# A nanobody against a Nocardioides PASTA domain

The target was a PASTA domain-containing protein from Nocardioides, possibly a single domain of it.

Target sequence: GTLFRGDEVRLVVSKGPELVTVPAGLVRSGVADATERLEALGFKVTTERSELYLGLGFVASVSPGEGEQVRKGSTITLYLV

Starting nanobody, numbered sequentially: QVQLVESGGGLVQAGGSLRLSCAASGFTFSDSILAWYRQAPGKEREWVAAIMSDPDATRYADSVKGRFTISRDNAKNTVYLQMNSLKPEDTAVYYCNVILFPRDGLLYQYWGQGTQVTVSA

The two are predicted to dock like this:
Amino acid sequence: GTLFRGDEVRLVVSKGPELVTVPAGLVRSGVADATERLEALGFKVTTERSELYLGLGFVASVSPGEGEQVRKGSTITLYLV
Amino acid sequence: QVQLVESGGGLVQAGGSLRLSCAASGFTFSDSILAWYRQAPGKEREWVAAIMSDPDATRYADSVKGRFTISRDNAKNTVYLQMNSLKPEDTAVYYCNVILFPRDGLLYQYWGQGTQVTVSA
Repeated sequence: GTLFRGDEVRLVVSKGPELVTVPAGLVRSGVADATERLEALGFKVTTERSELYLGLGFVASVSPGEGEQVRKGSTITLYLV
Repeated sequence: QVQLVESGGGLVQAGGSLRLSCAASGFTFSDSILAWYRQAPGKEREWVAAIMSDPDATRYADSVKGRFTISRDNAKNTVYLQMNSLKPEDTAVYYCNVILFPRDGLLYQYWGQGTQVTVSA
């Protein structure tokens, strides 16, 4: 349609993502403890087997890595031995 | 230089016991995963037991649960495998293995030369 008054432009400022740092001390910790710590910070946690998985239930590596800033609610993957 | 030296193998009758030792050097012993594997003639090497730096962090293959116990002595840089109720099926060369567990996700694996265990019927 045709407007008879000047068009109004709304500037919508999107909210930036809330960022949370992946904590230190996850590598070499038990999977239950690491999961609890990450969930307390609002992360979702999944687990995967590392190449040398033995069923010990300890964290070999974390992705995204310790110290990285990621969006709140992001999924953190724990690679287990 | 990482070195792993196994000892304690030998000939034993079924139902008997042996204790294997693995003396380790050249790495930070308390930060490693130590394991025993075995290889029978004509078969692939198979995992037997593993222990991390925490004494409660042990795992065993189903075939040895309840009969074998892995342990470590960090002061002596030595890992042990106590083998009880031995069966002829346990006959194999037993290998000590270390997995170095660095924070960067790189894993290094080293093997000893092996010690023969022979269990006669």

All structures and effects on binding described here were computed by a prediction model, not measured.

## The CDR1, CDR2 and CDR3 loops

The first candidate, Asp31→Asn/Arg59→His in the binder's CDR1 and CDR2, ranked lower than the starting design. Neither molecule could be placed reliably on the target, so contacts offered no explanation.

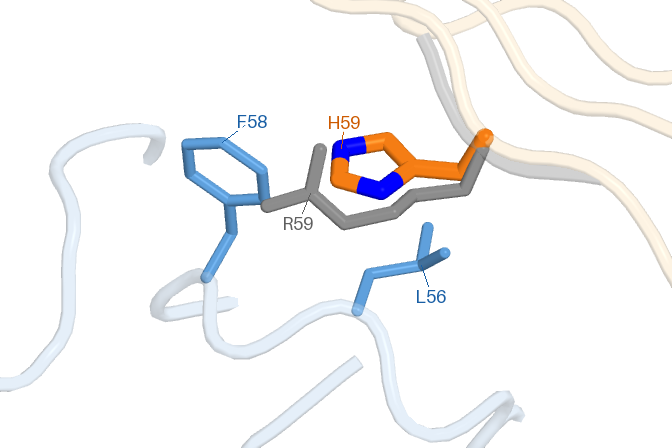
Arg59→His near target Leu56 and Phe58, with the old binder laid onto the new pose; in close-ups the old side chain is gray, the new one orange and target residues blue. In every panel, a dashed line is a polar contact in that particular model; some don't hold up in repeat predictions, and the text doesn't count them.

Phe101→Leu/Pro102→Tyr in CDR3 ranked about level with the start, which remained the running best. The binding position was still uncertain.

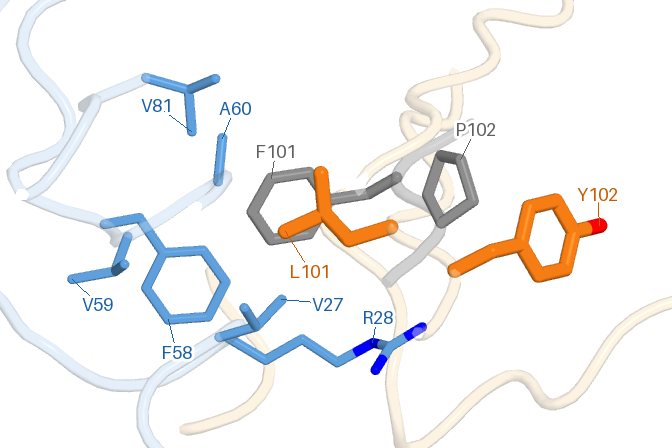
Phe101→Leu/Pro102→Tyr, with target Val27, Arg28, Phe58 and Ala60.

Met52→Ser in CDR2 made the nanobody more likely to bind, by the model, and was carried forward. A defined pose emerged, with the serine against target Phe58. Shortening the side chain probably let the loop approach that aromatic ring.

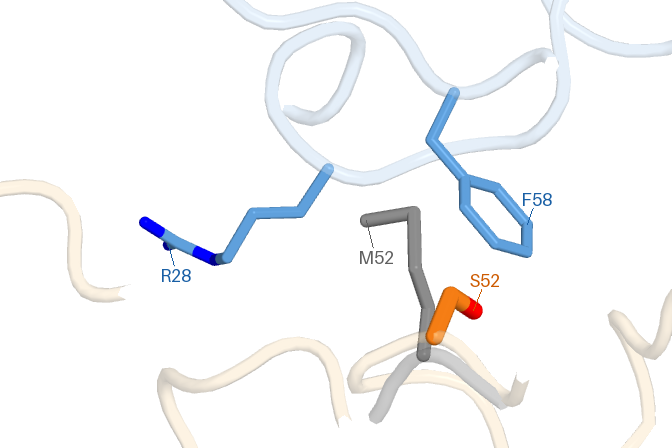
Met52→Ser beside target Arg28 and Phe58, with the old binder laid onto the new pose.

Ser52→Asn/Phe101→Gln underperformed the new running best in silico. Binder Ser52 had rested on target Phe58, and binder Phe101 on target Val27, Arg28 and Ala60; with the two amides, the pose became uncertain again. Either added bulk at 52 or a polar group replacing the ring at 101 could have been responsible.

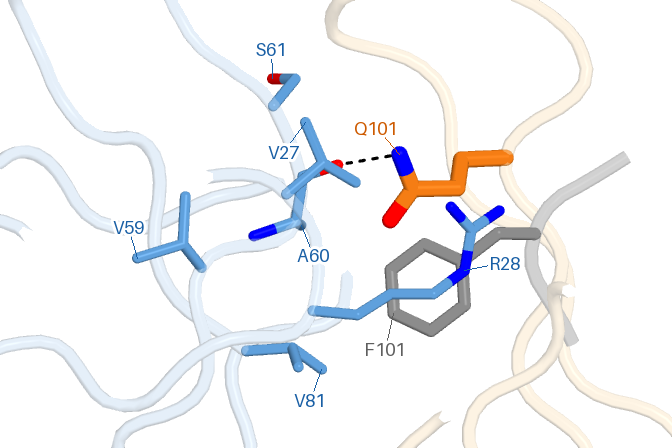
Phe101→Gln, with target Val27, Arg28 and Ala60.

Ala57→Val/Phe101→Trp/Tyr108→Ile ranked higher and became the running best. Binder Ala57 had only grazed target Phe58, whereas valine packed against both Leu56 and Phe58. The tryptophan lay on target Arg28, Phe58 and Val81, keeping only Arg28 of the phenylalanine's partners, and position 108 gave up a faint contact with target Leu52. The pose also shifted: binder Asp31 traded a backbone hydrogen bond to target Arg28 for a salt bridge, and binder Ile33 moved from target Arg28 and Phe58 to Leu56. Fuller hydrophobic packing may have helped, but no single substitution could be credited.

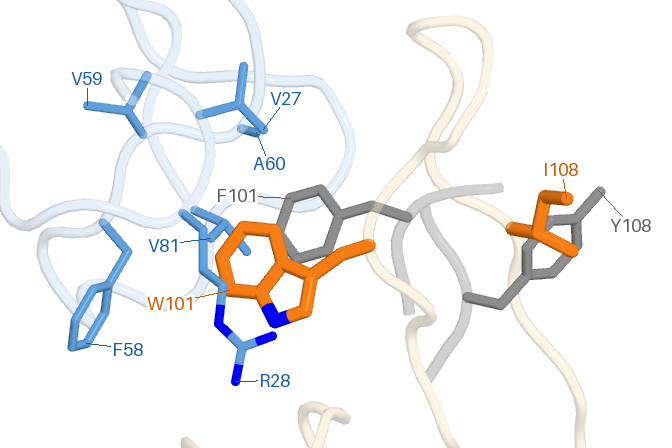
Phe101→Trp/Tyr108→Ile, with target Val27, Arg28, Phe58, Ala60 and Val81.

## CDR3 and the surface around target Leu52 and Ala60

With Ser30→Gly/Leu107→Arg, the nanobody was far less likely to bind, by the model. No reliable pose remained. Binder Ser30 had made no lasting contact, while Leu107 had covered target Leu52 and Ala60. A charge on that nonpolar patch was the likelier cause, although glycine might also have loosened CDR1.

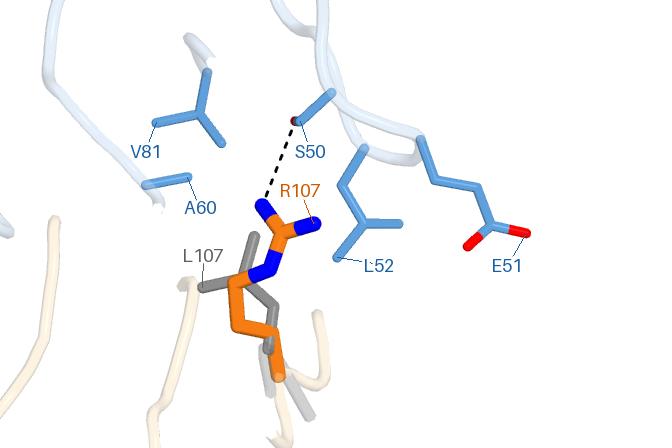
Leu107→Arg, with target Leu52, Ala60 and Val81.

Pro55→Gly/Ile99→Leu outperformed the running best in silico and replaced it. Binder position 55 lost its contact with target Phe58, and position 99 switched from target Leu52 to Leu54. Binder Trp101 left target Val81, reached Val27 and formed a hydrogen bond to the backbone of Ala60. That better-seated ring may have outweighed a new approach between two negative charges, binder Asp104 and target Glu66.

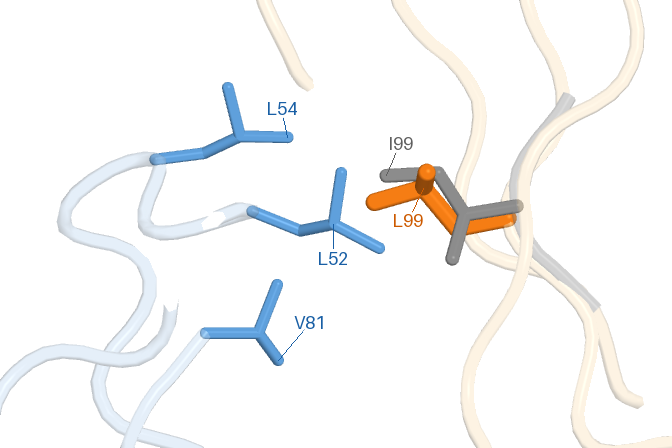
Ile99→Leu, with target Leu52, Leu54 and Val81.

Gly105→Ala left the ranking essentially unchanged and was not kept. Glycine had brushed target Val27, Ala60 and Ser61, and alanine brushed only the latter two. Binder Asp104 was no longer close to target Glu66, but this brought no evident benefit.

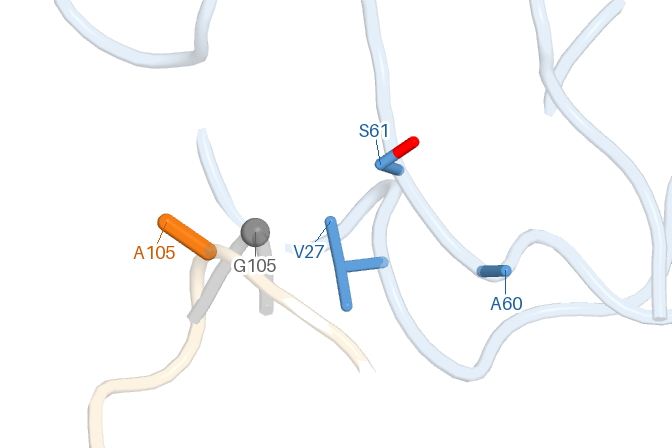
Gly105→Ala, with target Val27, Ala60 and Ser61.

## CDR2 and target Phe58

Ser52→Leu/Val57→Lys ranked far worse, and the model could no longer settle on a pose. Both original residues had packed against target Phe58, and the valine against Leu56 too. Leucine may have crowded the ring, as the starting methionine perhaps had, while lysine brought a charge to a hydrophobic surface.

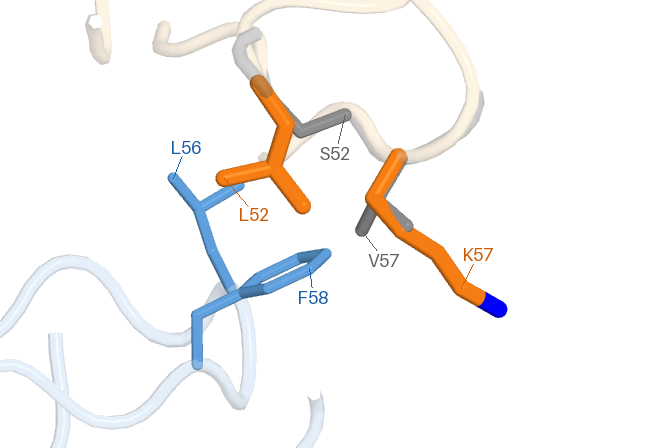
Ser52→Leu/Val57→Lys near target Leu56 and Phe58, with the variant laid onto the earlier design's pose.

## CDR3, CDR1 and the stretch from target Leu52 to Arg28

Leu107→Phe/Ile108→Leu ranked lower. Phenylalanine met the same target residues as leucine had (Leu52, Ala60 and Val81), and position 108 lost a marginal touch on target Leu52. Nearby, binder Leu99 slid from target Leu54 to Leu52, and binder Trp101 lost its hydrogen bond. The larger ring may have nudged CDR3 out of place.

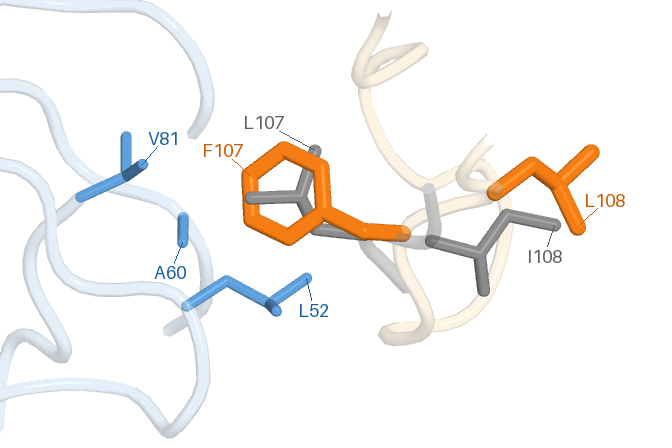
Leu107→Phe/Ile108→Leu, with target Leu52, Ala60 and Val81.

Asp31→Glu was about as likely to bind as the running best, by the model, and was set aside. By this stage the aspartate had no stable target contact, and the longer glutamate formed a salt bridge with target Arg28. Exposed ion pairs often yield little because water competes for both charges, which could explain the result.

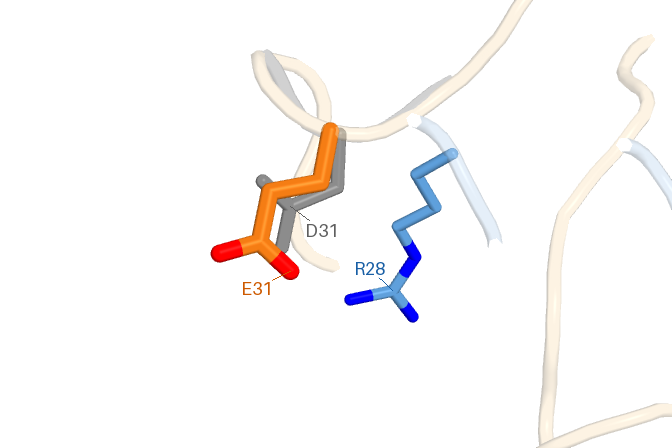
Asp31→Glu, with target Arg28.

Trp101→Val/Asp104→Arg underperformed in silico. Valine preserved the backbone hydrogen bond to target Arg28 and the packing on Arg28 and Ala60, but lost Val27 and the hydrogen bond to Ala60. Arginine removed the like-charge pairing with target Glu66 yet found no steady partner. Binder Leu99 also left target Leu54 for Leu52 and Val81. Losing the broad indole ring plausibly cost more than the charge reversal could repay.

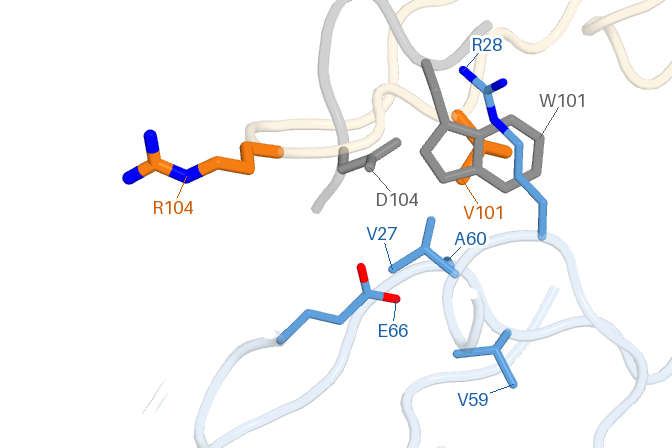
Trp101→Val/Asp104→Arg, with target Val27, Arg28, Ala60 and Glu66.

Leu100→Ile/Pro102→Leu ranked better and became the running best. Neither position touched the target steadily, before or after. Binder Leu99 added target Leu52 to its contact with Leu54, while binder Leu107 let go of target Ala60. The effect was presumably indirect, through the shape of CDR3, and the contacts did not fully explain it.

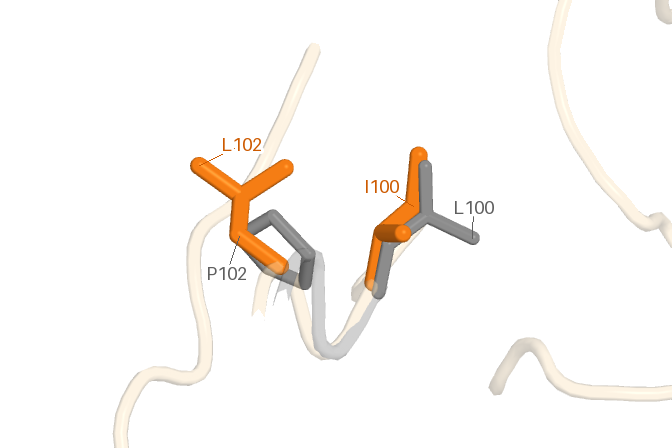
Leu100→Ile/Pro102→Leu, with no target residue close enough to be drawn.

## The target loop from Leu52 to Leu56 and its neighbors

Val57→Trp/Arg59→Trp ranked far lower, with no dependable pose. Binder Val57 had fitted against target Leu56 and Phe58. Binder Arg59 had lain along target Gly55 and Leu56 and hydrogen-bonded to the Gly55 backbone. Two rigid indoles probably could not reproduce that close fit, hydrophobic though they are.

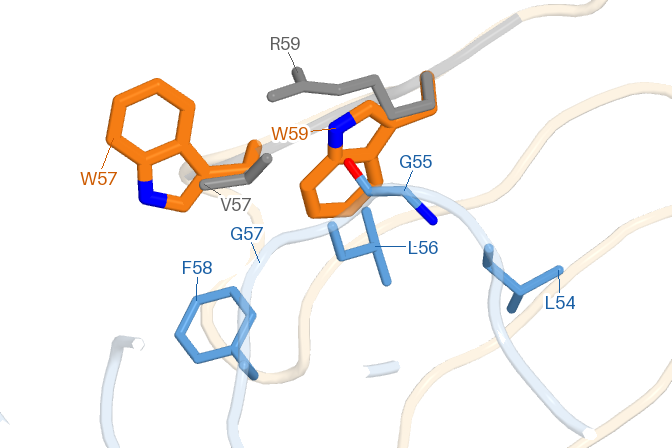
Val57→Trp/Arg59→Trp near target Gly55, Leu56 and Phe58, with the variant laid onto the earlier design's pose.

Ile51→Asn/Leu107→Gly/Ile108→Tyr was far less likely to bind, by the model. Glycine abandoned the packing on target Leu52 and Val81, and positions 51 and 108 lost light contacts with target Leu56 and Leu52, respectively. Binder Leu99 came off target Leu54, Trp101 lost its hydrogen bond to target Ala60, and Asp104 lost a salt bridge it had formed with target Arg28. New contacts from binder Asp54 to target Arg28 and Phe58 did not compensate. Removing the leucine side chain was a plausible cause, though not an isolated one.

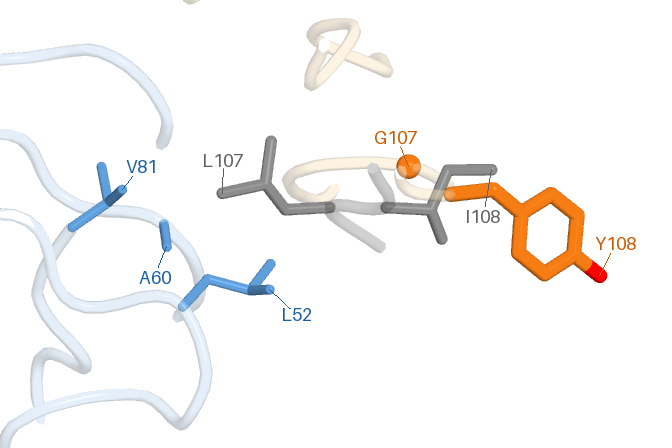
Leu107→Gly/Ile108→Tyr, with target Leu52, Ala60 and Val81.

Ser52→Arg underperformed by a wide margin in silico. Arginine kept the contact with target Phe58 and added both packing and a hydrogen bond to the backbone at Leu56, while binder Ile33 also reached Phe58. However, binder Val57 lost target Phe58, Leu99 lost target Leu54, and Asp104 lost its salt bridge. The long side chain apparently won its own contacts by disturbing those of others.

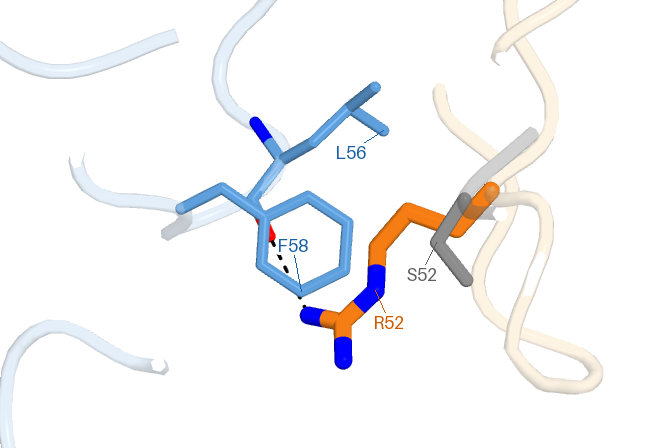
Ser52→Arg, with target Leu56 and Phe58.

Ala50→Tyr ranked far worse and left the pose undetermined. The alanine's methyl group had sat against target Leu54 and Leu56, where there was probably no room for a phenol ring.

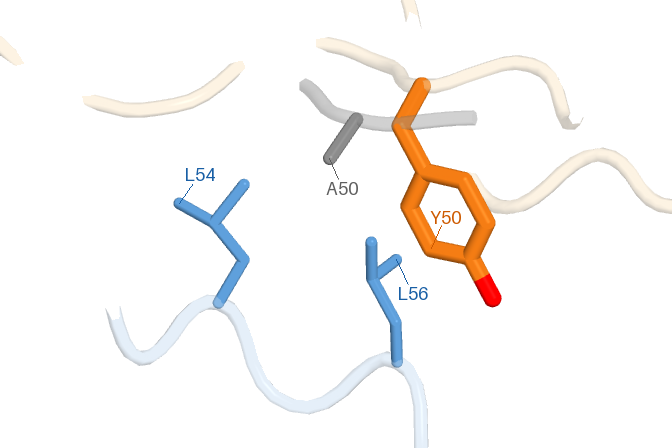
Ala50→Tyr, with target Leu54 and Leu56.

## What the target wants from a binder

The best design overall carried Met52→Ser/Pro55→Gly/Ala57→Val/Ile99→Leu/Leu100→Ile/Phe101→Trp/Pro102→Leu/Tyr108→Ile. It ranked far higher than the start and had a confidently predicted interface.

Final sequence: QVQLVESGGGLVQAGGSLRLSCAASGFTFSDSILAWYRQAPGKEREWVAAISSDGDVTRYADSVKGRFTISRDNAKNTVYLQMNSLKPEDTAVYYCNVLIWLRDGLLIQYWGQGTQVTVSA

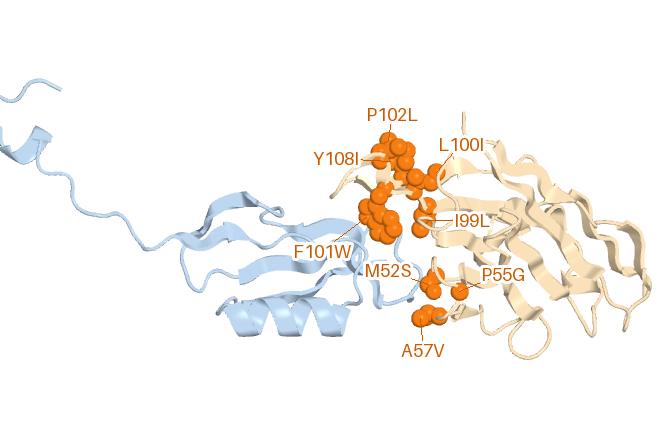
The whole final complex, with the target pale blue, the binder pale orange and side chains that differ from the start as orange spheres.

The predictions favored close hydrophobic packing on target Leu52, Leu54, Leu56 and Phe58. In CDR2 this called for compact side chains: Ala50 against the target's Leu54 and Leu56, Ser52 against its Phe58, and Val57 against its Leu56 and Phe58. Binder Arg59 added a hydrogen bond to the target backbone at Gly55, while binder Ile33 and framework Trp47 extended the nonpolar contact.

In CDR3, the predictions favored leucines at 99 and 107, covering target Leu52, Leu54 and Val81, with binder Gln109 also resting on Leu52. At 101 they favored a tryptophan, spanning target Val27, Arg28 and Ala60 and hydrogen-bonding to the Ala60 backbone. Binder Asp104 paired with target Arg28 despite lying near Glu66.

The clearest things to avoid, each tested alone, were a bulky residue at binder position 50 and a long one at 52. Combined substitutions also argued against charge or great bulk at 57, and against replacing Arg59, Trp101 or Leu107. An added salt bridge or hydrogen bond did not by itself improve predicted binding; preserving the fit of the hydrophobic surfaces appeared to matter more.